User: Which surface of the target does this nanobody cover? The target is a DUF6894 domain-containing protein from Lichenibacterium.

Target sequence: MPRYYFDIYDNENLFQDDYGIELESLYAARDQAIALLPDVARDVLPDGDHHTFKAVVKCRERRVRYVVSLTLDGAWVEPPTYAEGEPAPP

Starting nanobody: QVKLEESGGGSVQAGGSLRLSCAASGHIYEIKYMGWFRQVPGKEREGVARILTLIRRTWYADSVRDRFTISQDNAKNTVYLQMNSLKLEDTAIYYCTLRVSRDGSLFRTEDVWGQGTQVTVSS

Structure prediction before any mutation:
Amino acid sequence: MPRYYFDIYDNENLFQDDYGIELESLYAARDQAIALLPDVARDVLPDGDHHTFKAVVKCRERRVRYVVSLTLDGAWVEPPTYAEGEPAPP
Amino acid sequence: QVKLEESGGGSVQAGGSLRLSCAASGHIYEIKYMGWFRQVPGKEREGVARILTLIRRTWYADSVRDRFTISQDNAKNTVYLQMNSLKLEDTAIYYCTLRVSRDGSLFRTEDVWGQGTQVTVSS
Repeated sequence: MPRYYFDIYDNENLFQDDYGIELESLYAARDQAIALLPDVARDVLPDGDHHTFKAVVKCRERRVRYVVSLTLDGAWVEPPTYAEGEPAPP
Repeated sequence: QVKLEESGGGSVQAGGSLRLSCAASGHIYEIKYMGWFRQVPGKEREGVARILTLIRRTWYADSVRDRFTISQDNAKNTVYLQMNSLKLEDTAIYYCTLRVSRDGSLFRTEDVWGQGTQVTVSS
């Protein structure tokens, strides 16, 4: 079976996959990459209002074959008040 | 249906070492995630170490970084925690946890917990 490698970016921090895994197809590797990102996010979040996780799928020759990102973008609709734990407004 | 067998706990002097093991058995299609938590009575349970089995990505709490090492033996569905340079504050009940898929689903998973093993560090 073909071998695929899954490099993970936690924002700018790279975790390089040195082991790889044999999977039936590139489509199986894509599905694995998509499923991996929520698990990585579970380890890291919450960590601010903005966070991007990216998986890069490489073949045995280390050529990039697929890229997927999972992005958190949070925003206050109305800023919290001092009574709610934010610093006093200016 | 999935059972966890924890071992390796006990008493040790400060500066010593222990190795915890957790073996999973039962109807398991795939293990996605393995880890250890600990709890001191009267305090909240805290994460100690985790490993994503697919890429062997590890995570450690700051309090144990560089002293503890998590590892896996996929052939035996077993996770290990090597605990070196043990401190009094490492005294706790240590719980093994796994996230498993019973049917090959990438997303339909469940978390399984061990019963815990006592680690006691004395001076």

Reply: It covers a helical face, from target Asp31 to Asp43, and the neighbouring strand and loop residues Phe6, Phe15, Asp17, Tyr19 and Ile21. CDR2 spans the hydrophobic groups and reaches Asp43, while CDR3 lies against the helix. Numbering is sequential along each chain, with no antibody scheme. Every structure and change in binding here is computed, and none is measured.

User: Take the best design so far as the template for each mutant. What does p.Leu54Tyr do in CDR2?

Reply: Predicted affinity is lower. Leu54 rests against target Ile21 and Leu36, and with tyrosine the complex cannot be modelled reliably. The larger, polar-tipped ring may fit poorly between these aliphatic side chains.

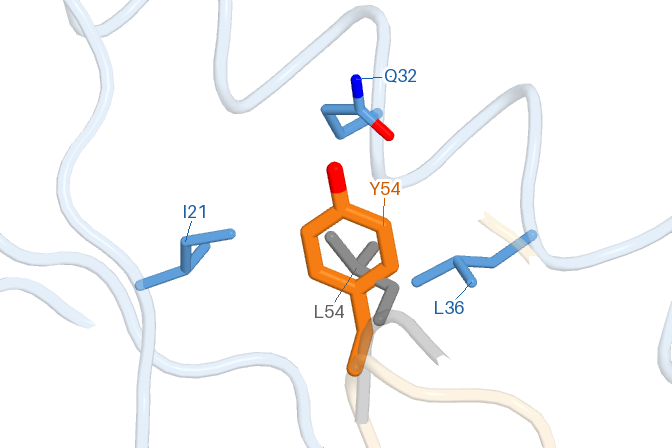
Close-up of p.Leu54Tyr near target Ile21, Gln32 and Leu36, with the old side chain gray, the new one orange and target residues blue. Dashes in these pictures mark polar contacts in a single prediction; the text goes by what most predictions agree on, which may be fewer bonds.

User: What about p.Arg50Lys and p.Arg56Leu in CDR2, with p.Arg99Gln in CDR3?

Reply: This mutant ranks worse. In the template, Arg50 and Arg99 form salt bridges with target Asp43 and Asp39 respectively, and Arg56 lies against target Tyr19. Losing positive charge opposite an acidic helix could hurt, but the mutant's placement is uncertain and no mutation can be singled out.

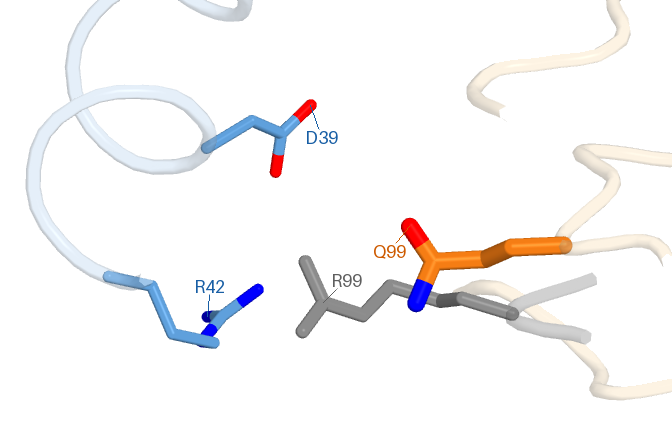
Close-up of p.Arg99Gln with target Asp39 and Arg42.

User: And p.Phe107Ile in CDR3?

Reply: It is predicted to be tolerated, with little change. Phe107 touches target Ala35, whereas isoleucine makes no lasting contact, so that interaction seems to contribute little. The template keeps phenylalanine.

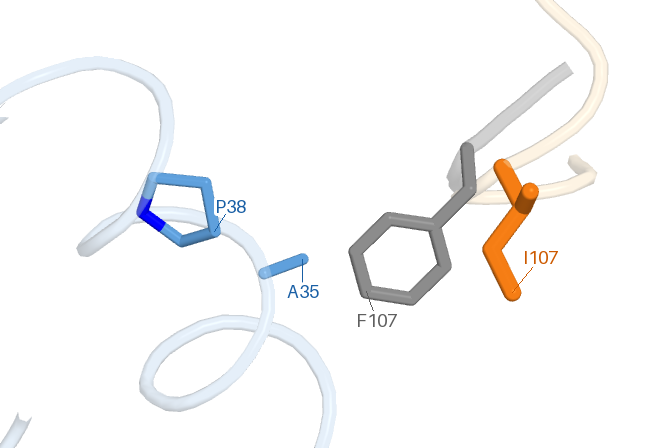
Close-up of p.Phe107Ile with target Ala35 and Pro38.

User: How does p.Arg57Lys in CDR2 fare?

Reply: Predicted affinity is higher, and this becomes the template. Arg57 contacts target Phe15 and Val40 and pairs with Asp43; lysine retains only Phe15. Meanwhile, binder Tyr33 gains a hydrogen bond to target Arg42. That may compensate, though the contacts do not fully explain the improvement.

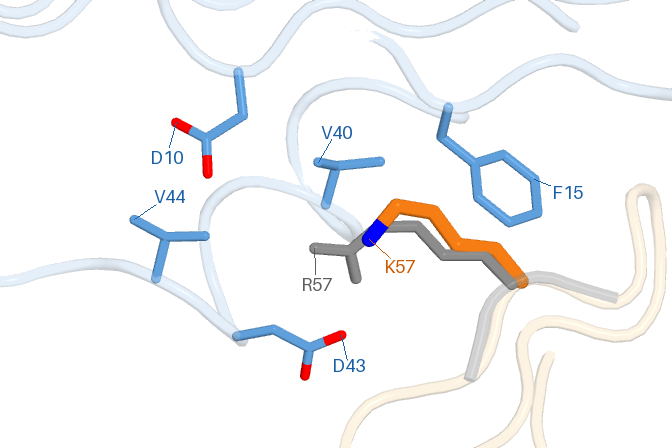
Close-up of p.Arg57Lys with target Phe15, Val40 and Asp43.

User: Suppose p.Tyr33Ser in CDR1 is combined with p.Lys57Phe and p.Phe107Asp.

Reply: The combination is predicted to impair binding. Ser33 loses tyrosine's hold on target Arg42, and Asp107 lets go of target Ala35. Phe57 adds target Ile8 and Val40 to its Phe15 contact, but binder Ile55 loses target Phe15 and Asp17, and binder Leu54 loses target Phe6. The new ring may displace its neighbours, although the effects cannot be separated.

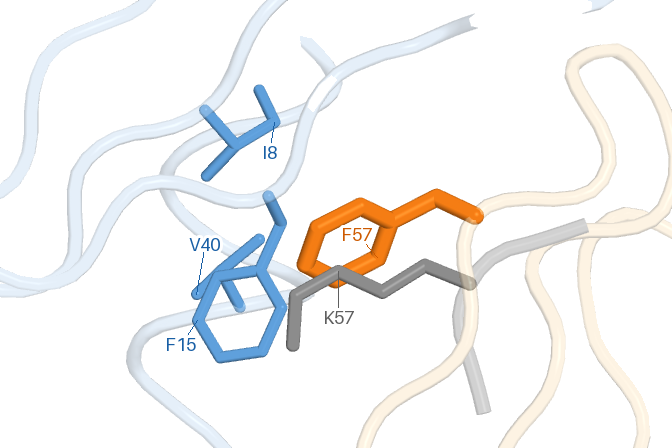
Close-up of p.Lys57Phe with target Ile8, Phe15 and Val40.

User: What happens with p.Lys32Arg in CDR1?

Reply: It is predicted to be advantageous and joins the template. Lysine only grazes target Gln32, while arginine hydrogen-bonds to it, probably helped by its longer reach and broad guanidinium group. Binder Tyr33 also settles against target Asp39, although binder Arg99 loses its salt bridge there.

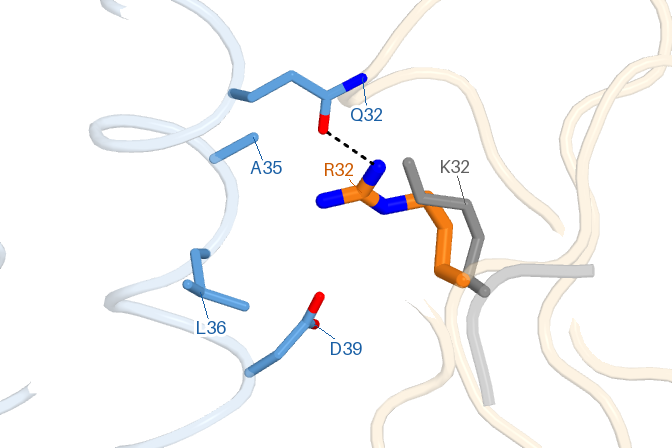
Close-up of p.Lys32Arg with target Gln32, Ala35, Leu36 and Asp39.

User: How does p.Lys57Leu compare?

Reply: It ranks worse. Leucine touches target Phe15 as lysine does, and binder Arg99 even regains target Asp39, so the contacts leave the decline unexplained. Lysine's charge or flexibility may matter near this acidic surface.

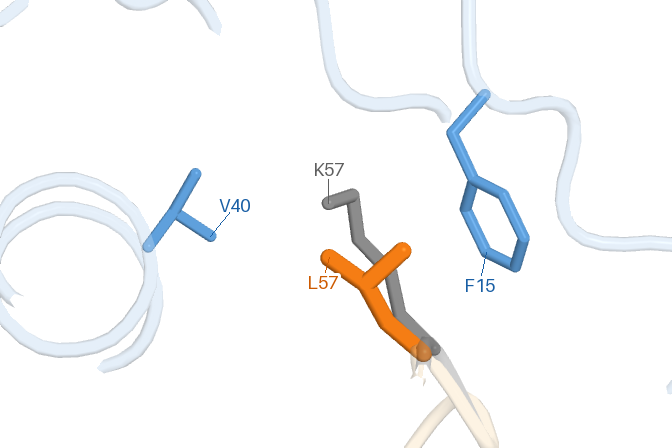
Close-up of p.Lys57Leu with target Phe15 and Val40.

User: What is the effect of p.Leu106Asn in CDR3?

Reply: The mutation is predicted to be damaging. Leu106 lies across target Asp31, Gln32 and Ala35, and asparagine holds none of them. Binder Phe107 also loses target Ala35, and binder Ile55 loses target Phe6, though the Arg99 salt bridge returns. A nonpolar side chain at 106 seems to help seat CDR3 on the helix.

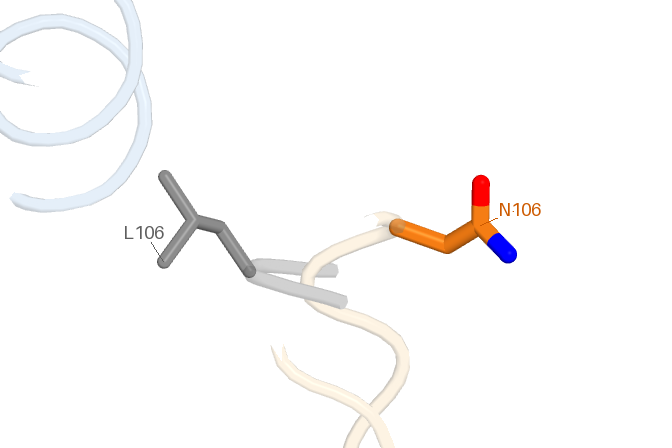
Close-up of p.Leu106Asn.

User: And p.Ser105Asn, p.Leu106Ile and p.Arg108Lys together in CDR3?

Reply: This mutant ranks better, so all three carry forward. Ile106 preserves leucine's contacts with target Asp31, Gln32 and Ala35, and binder Phe107 now reaches Asp31 too. Positions 105 and 108 have no stable target contact before or after. The loop may sit more snugly, but the credit belongs to the set.

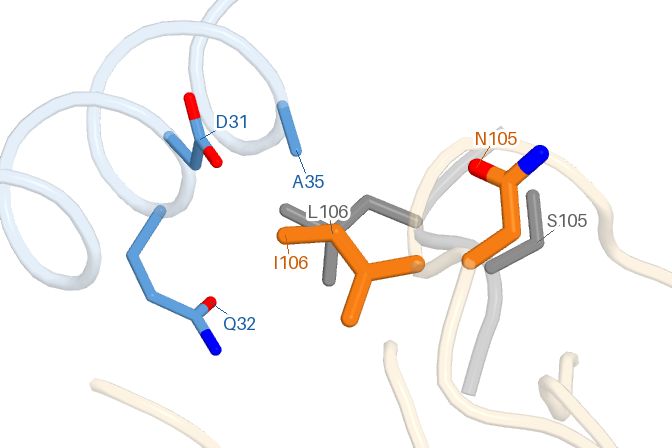
Close-up of p.Leu106Ile and p.Ser105Asn with target Asp31, Gln32 and Ala35.

User: What does p.Asp111Tyr do in CDR3?

Reply: It lowers predicted affinity. Asp111 has no regular target partner, while tyrosine hydrogen-bonds to target Arg42, and binder Arg50 is no longer close to that like charge. However, binder Tyr33 loses target Asp39. That loss, or removing a negative charge from the vicinity of Arg42, may outweigh the new bond.

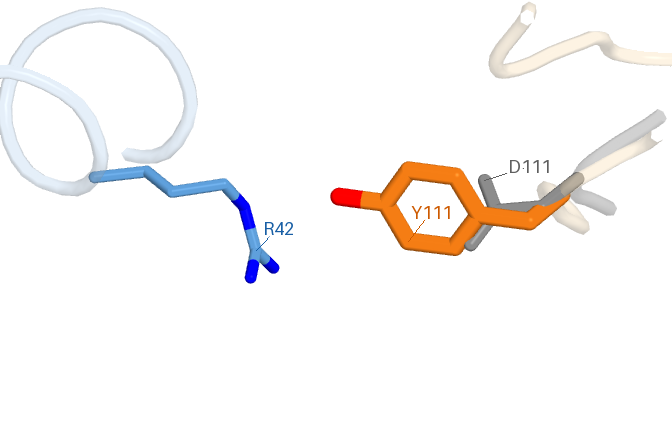
Close-up of p.Asp111Tyr with target Arg42.

User: Consider p.Tyr33Thr, p.Thr53Val and p.Glu110Tyr, one in each CDR.

Reply: Together they are predicted to improve binding, and the template takes all three. The smaller Thr33 keeps tyrosine's contact with target Asp39, while neither the old nor the new residues at 53 and 110 engage the target consistently. Binder Arg50 is no longer near target Arg42, which may ease repulsion. That also happens with p.Asp111Tyr, so it is at most a partial explanation.

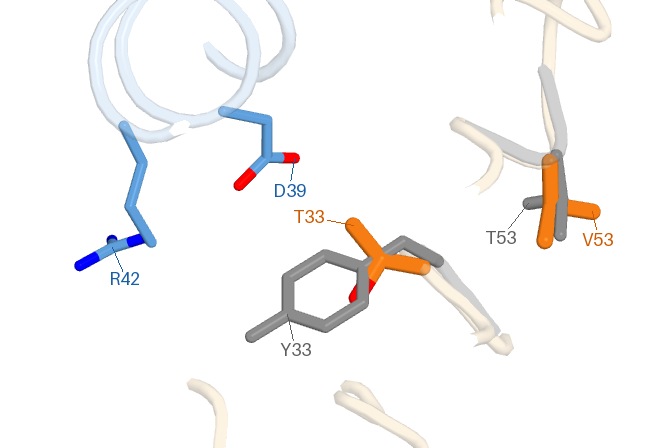
Close-up of p.Tyr33Thr and p.Thr53Val with target Asp39 and Arg42.

User: What about p.Leu52Asn and p.Leu54Trp in CDR2, plus p.Ile106Met?

Reply: Predicted affinity is much lower. Asn52 trades packing against target Asp39 and Val40 for a hydrogen bond to Asp43. Trp54 keeps target Phe6, Ile21 and Leu36 but loses Gln32, and Met106 leaves isoleucine's site for target Pro38. The whole binder shifts, its Arg32 switching from target Gln32 to Asp39 and its Ile55 leaving target Phe6. Tryptophan's bulk could drive this, though the other mutations may contribute.

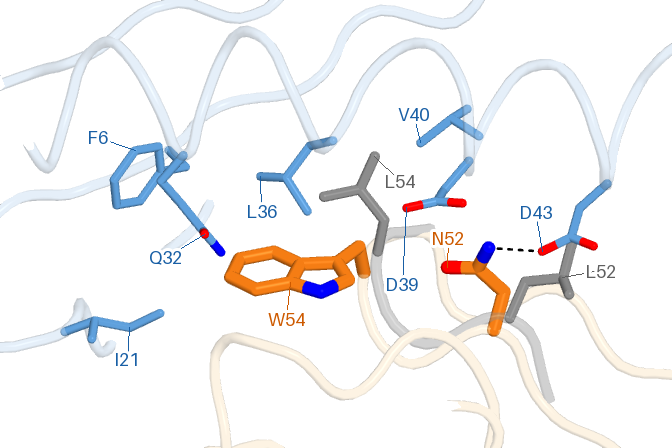
Close-up of p.Leu54Trp and p.Leu52Asn with target Phe6, Ile21, Leu36, Asp39, Val40 and Asp43.

User: How do p.Glu30Asp and p.Arg32Thr in CDR1 fare with p.Ile106Leu?

Reply: They are predicted to be damaging as a group. Binder Glu30 and Arg32 both hydrogen-bond to target Gln32, and their shorter replacements apparently cannot reach it; Thr32 merely brushes target Asp39. Leu106 keeps target Gln32 but loses Asp31 and Ala35. Any of these losses could contribute.

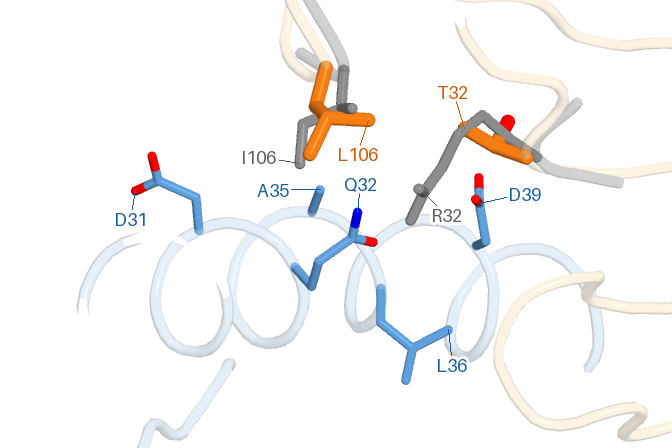
Close-up of p.Ile106Leu and p.Arg32Thr with target Asp31, Gln32, Ala35 and Asp39.

User: And p.Leu54Arg, p.Lys57Gln and p.Trp59Phe, all in CDR2?

Reply: The mutant ranks far worse, with no dependable model of the complex. Arg54 puts a charge where leucine meets target Phe6, Ile21, Gln32 and Leu36. Gln57 removes the charge beside target Phe15, and Phe59 lacks the ring NH that lets tryptophan hydrogen-bond to the backbone of target Asp43. Each is a plausible cost.

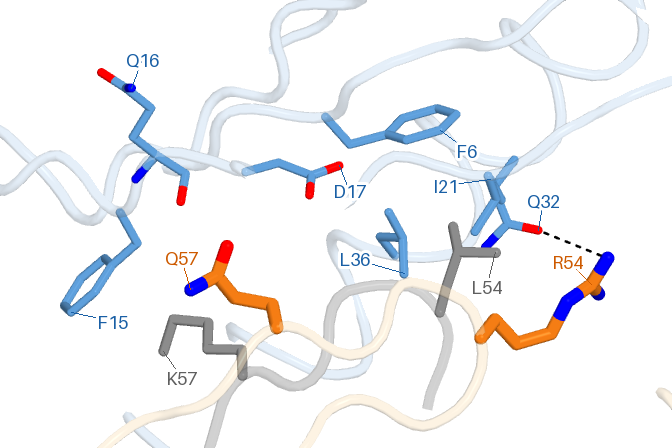
Close-up of p.Leu54Arg and p.Lys57Gln with target Phe6, Phe15, Ile21, Gln32 and Leu36.

User: What does p.Arg56Gly do?

Reply: It is predicted to impair binding. Arginine lies against target Tyr19, an aromatic ring well suited to its long, cationic side chain. Glycine gives that up for a glancing contact with target Phe15 and may also loosen CDR2.

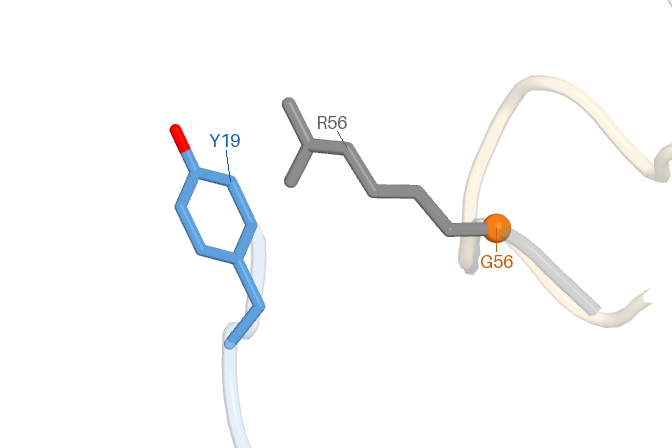
Close-up of p.Arg56Gly with target Tyr19.

User: How does p.Phe107Tyr compare?

Reply: Predicted affinity is essentially unchanged, and Phe107 stays. Both rings contact target Asp31, Ile34 and Ala35, and tyrosine adds hydrogen bonding to the side chain and backbone of Asp31. This may only repay the cost of taking those groups out of water.

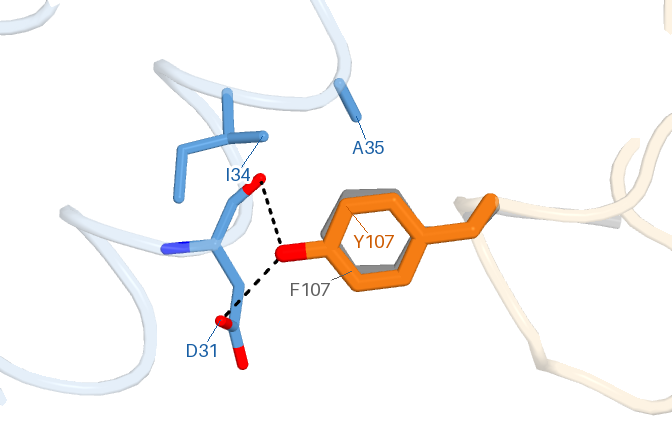
Close-up of p.Phe107Tyr with target Asp31, Ile34 and Ala35.

User: What happens with p.Leu52Lys, p.Leu54Tyr and p.Arg99Lys?

Reply: The set is predicted to be severely damaging, and the binder's placement becomes uncertain. It replaces the leucine against target Asp39 and Val40, the leucine against target Phe6, Ile21 and Leu36, and the arginine paired with Asp39. Tyr54 ranks worse alone in the starting design, so it probably contributes; the lysines' share is unknown.

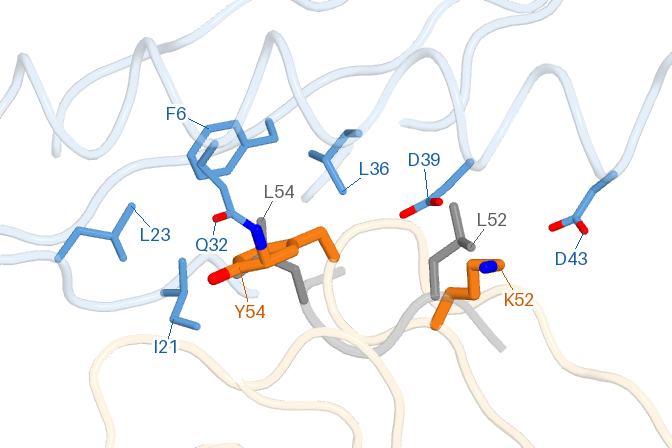
Close-up of p.Leu54Tyr and p.Leu52Lys with target Phe6, Ile21, Leu36, Asp39 and Asp43.

User: And p.Lys57Ile?

Reply: Predicted affinity is far lower. Isoleucine keeps target Phe15 and adds Ile8, but binder Ile55 loses Phe15, as it does in the Phe57 mutant. Crowding could contribute, yet Leu57 ranks worse without that loss. What these replacements share is the removal of lysine's flexible, charged side chain.

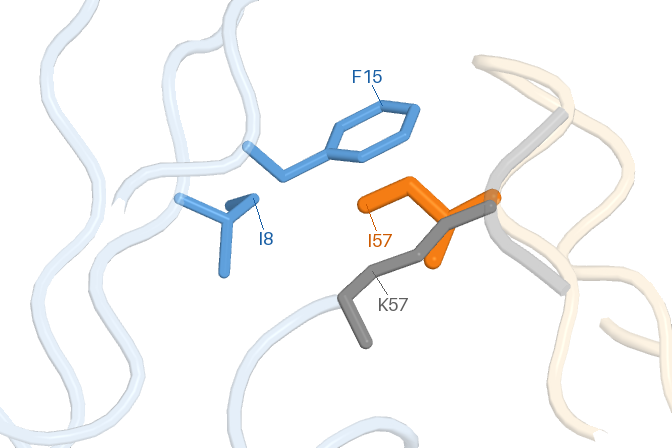
Close-up of p.Lys57Ile with target Ile8 and Phe15.

User: Which design is best overall?

Reply: The template carrying p.Lys32Arg, p.Tyr33Thr, p.Thr53Val, p.Arg57Lys, p.Ser105Asn, p.Leu106Ile, p.Arg108Lys and p.Glu110Tyr. Its predicted affinity is far higher than the starting nanobody's, and its interface is modelled with confidence.

Final sequence: QVKLEESGGGSVQAGGSLRLSCAASGHIYEIRTMGWFRQVPGKEREGVARILVLIRKTWYADSVRDRFTISQDNAKNTVYLQMNSLKLEDTAIYYCTLRVSRDGNIFKTYDVWGQGTQVTVSS

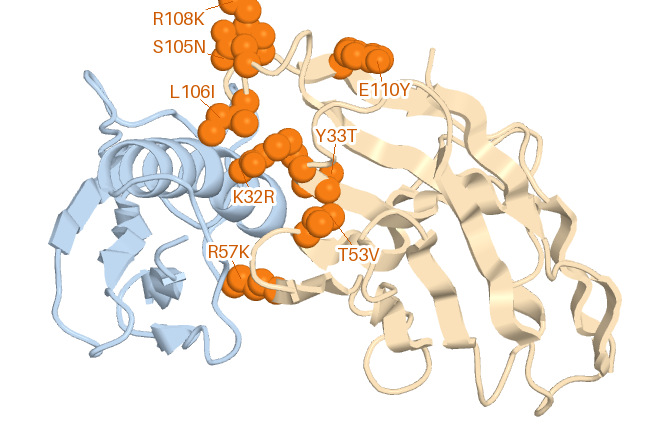
The whole final complex, with the target pale blue, the binder pale orange and side chains that differ from the start as orange spheres.

User: What does this target want from a binder?

Reply: The predictions favor aliphatic CDR2 side chains on its hydrophobic patch: Leu54 against target Phe6, Ile21 and Leu36, Ile55 against Phe6, Ile8, Phe15 and Leu36, and Leu52 against Val40. Beside these, they favor binder Arg56 on target Tyr19 and binder Lys57 on target Phe15.

Along the helix, the best design offers long polar side chains, Glu30 and Arg32, to target Gln32. Its Arg99 and Thr33 meet target Asp39, and its Arg50 and Trp59 meet target Asp43, though these residues' support comes from contacts and combined mutations. A nonpolar residue such as Ile106 suits target Asp31, Gln32 and Ala35, while binder position 107 also tolerates isoleucine or tyrosine.

The predictions argue against bulky or charged residues at binder position 54, glycine at 56, hydrophobic replacements at 57, asparagine at 106 and tyrosine at 111. An added contact is not enough to raise predicted affinity, especially when neighbouring residues lose theirs.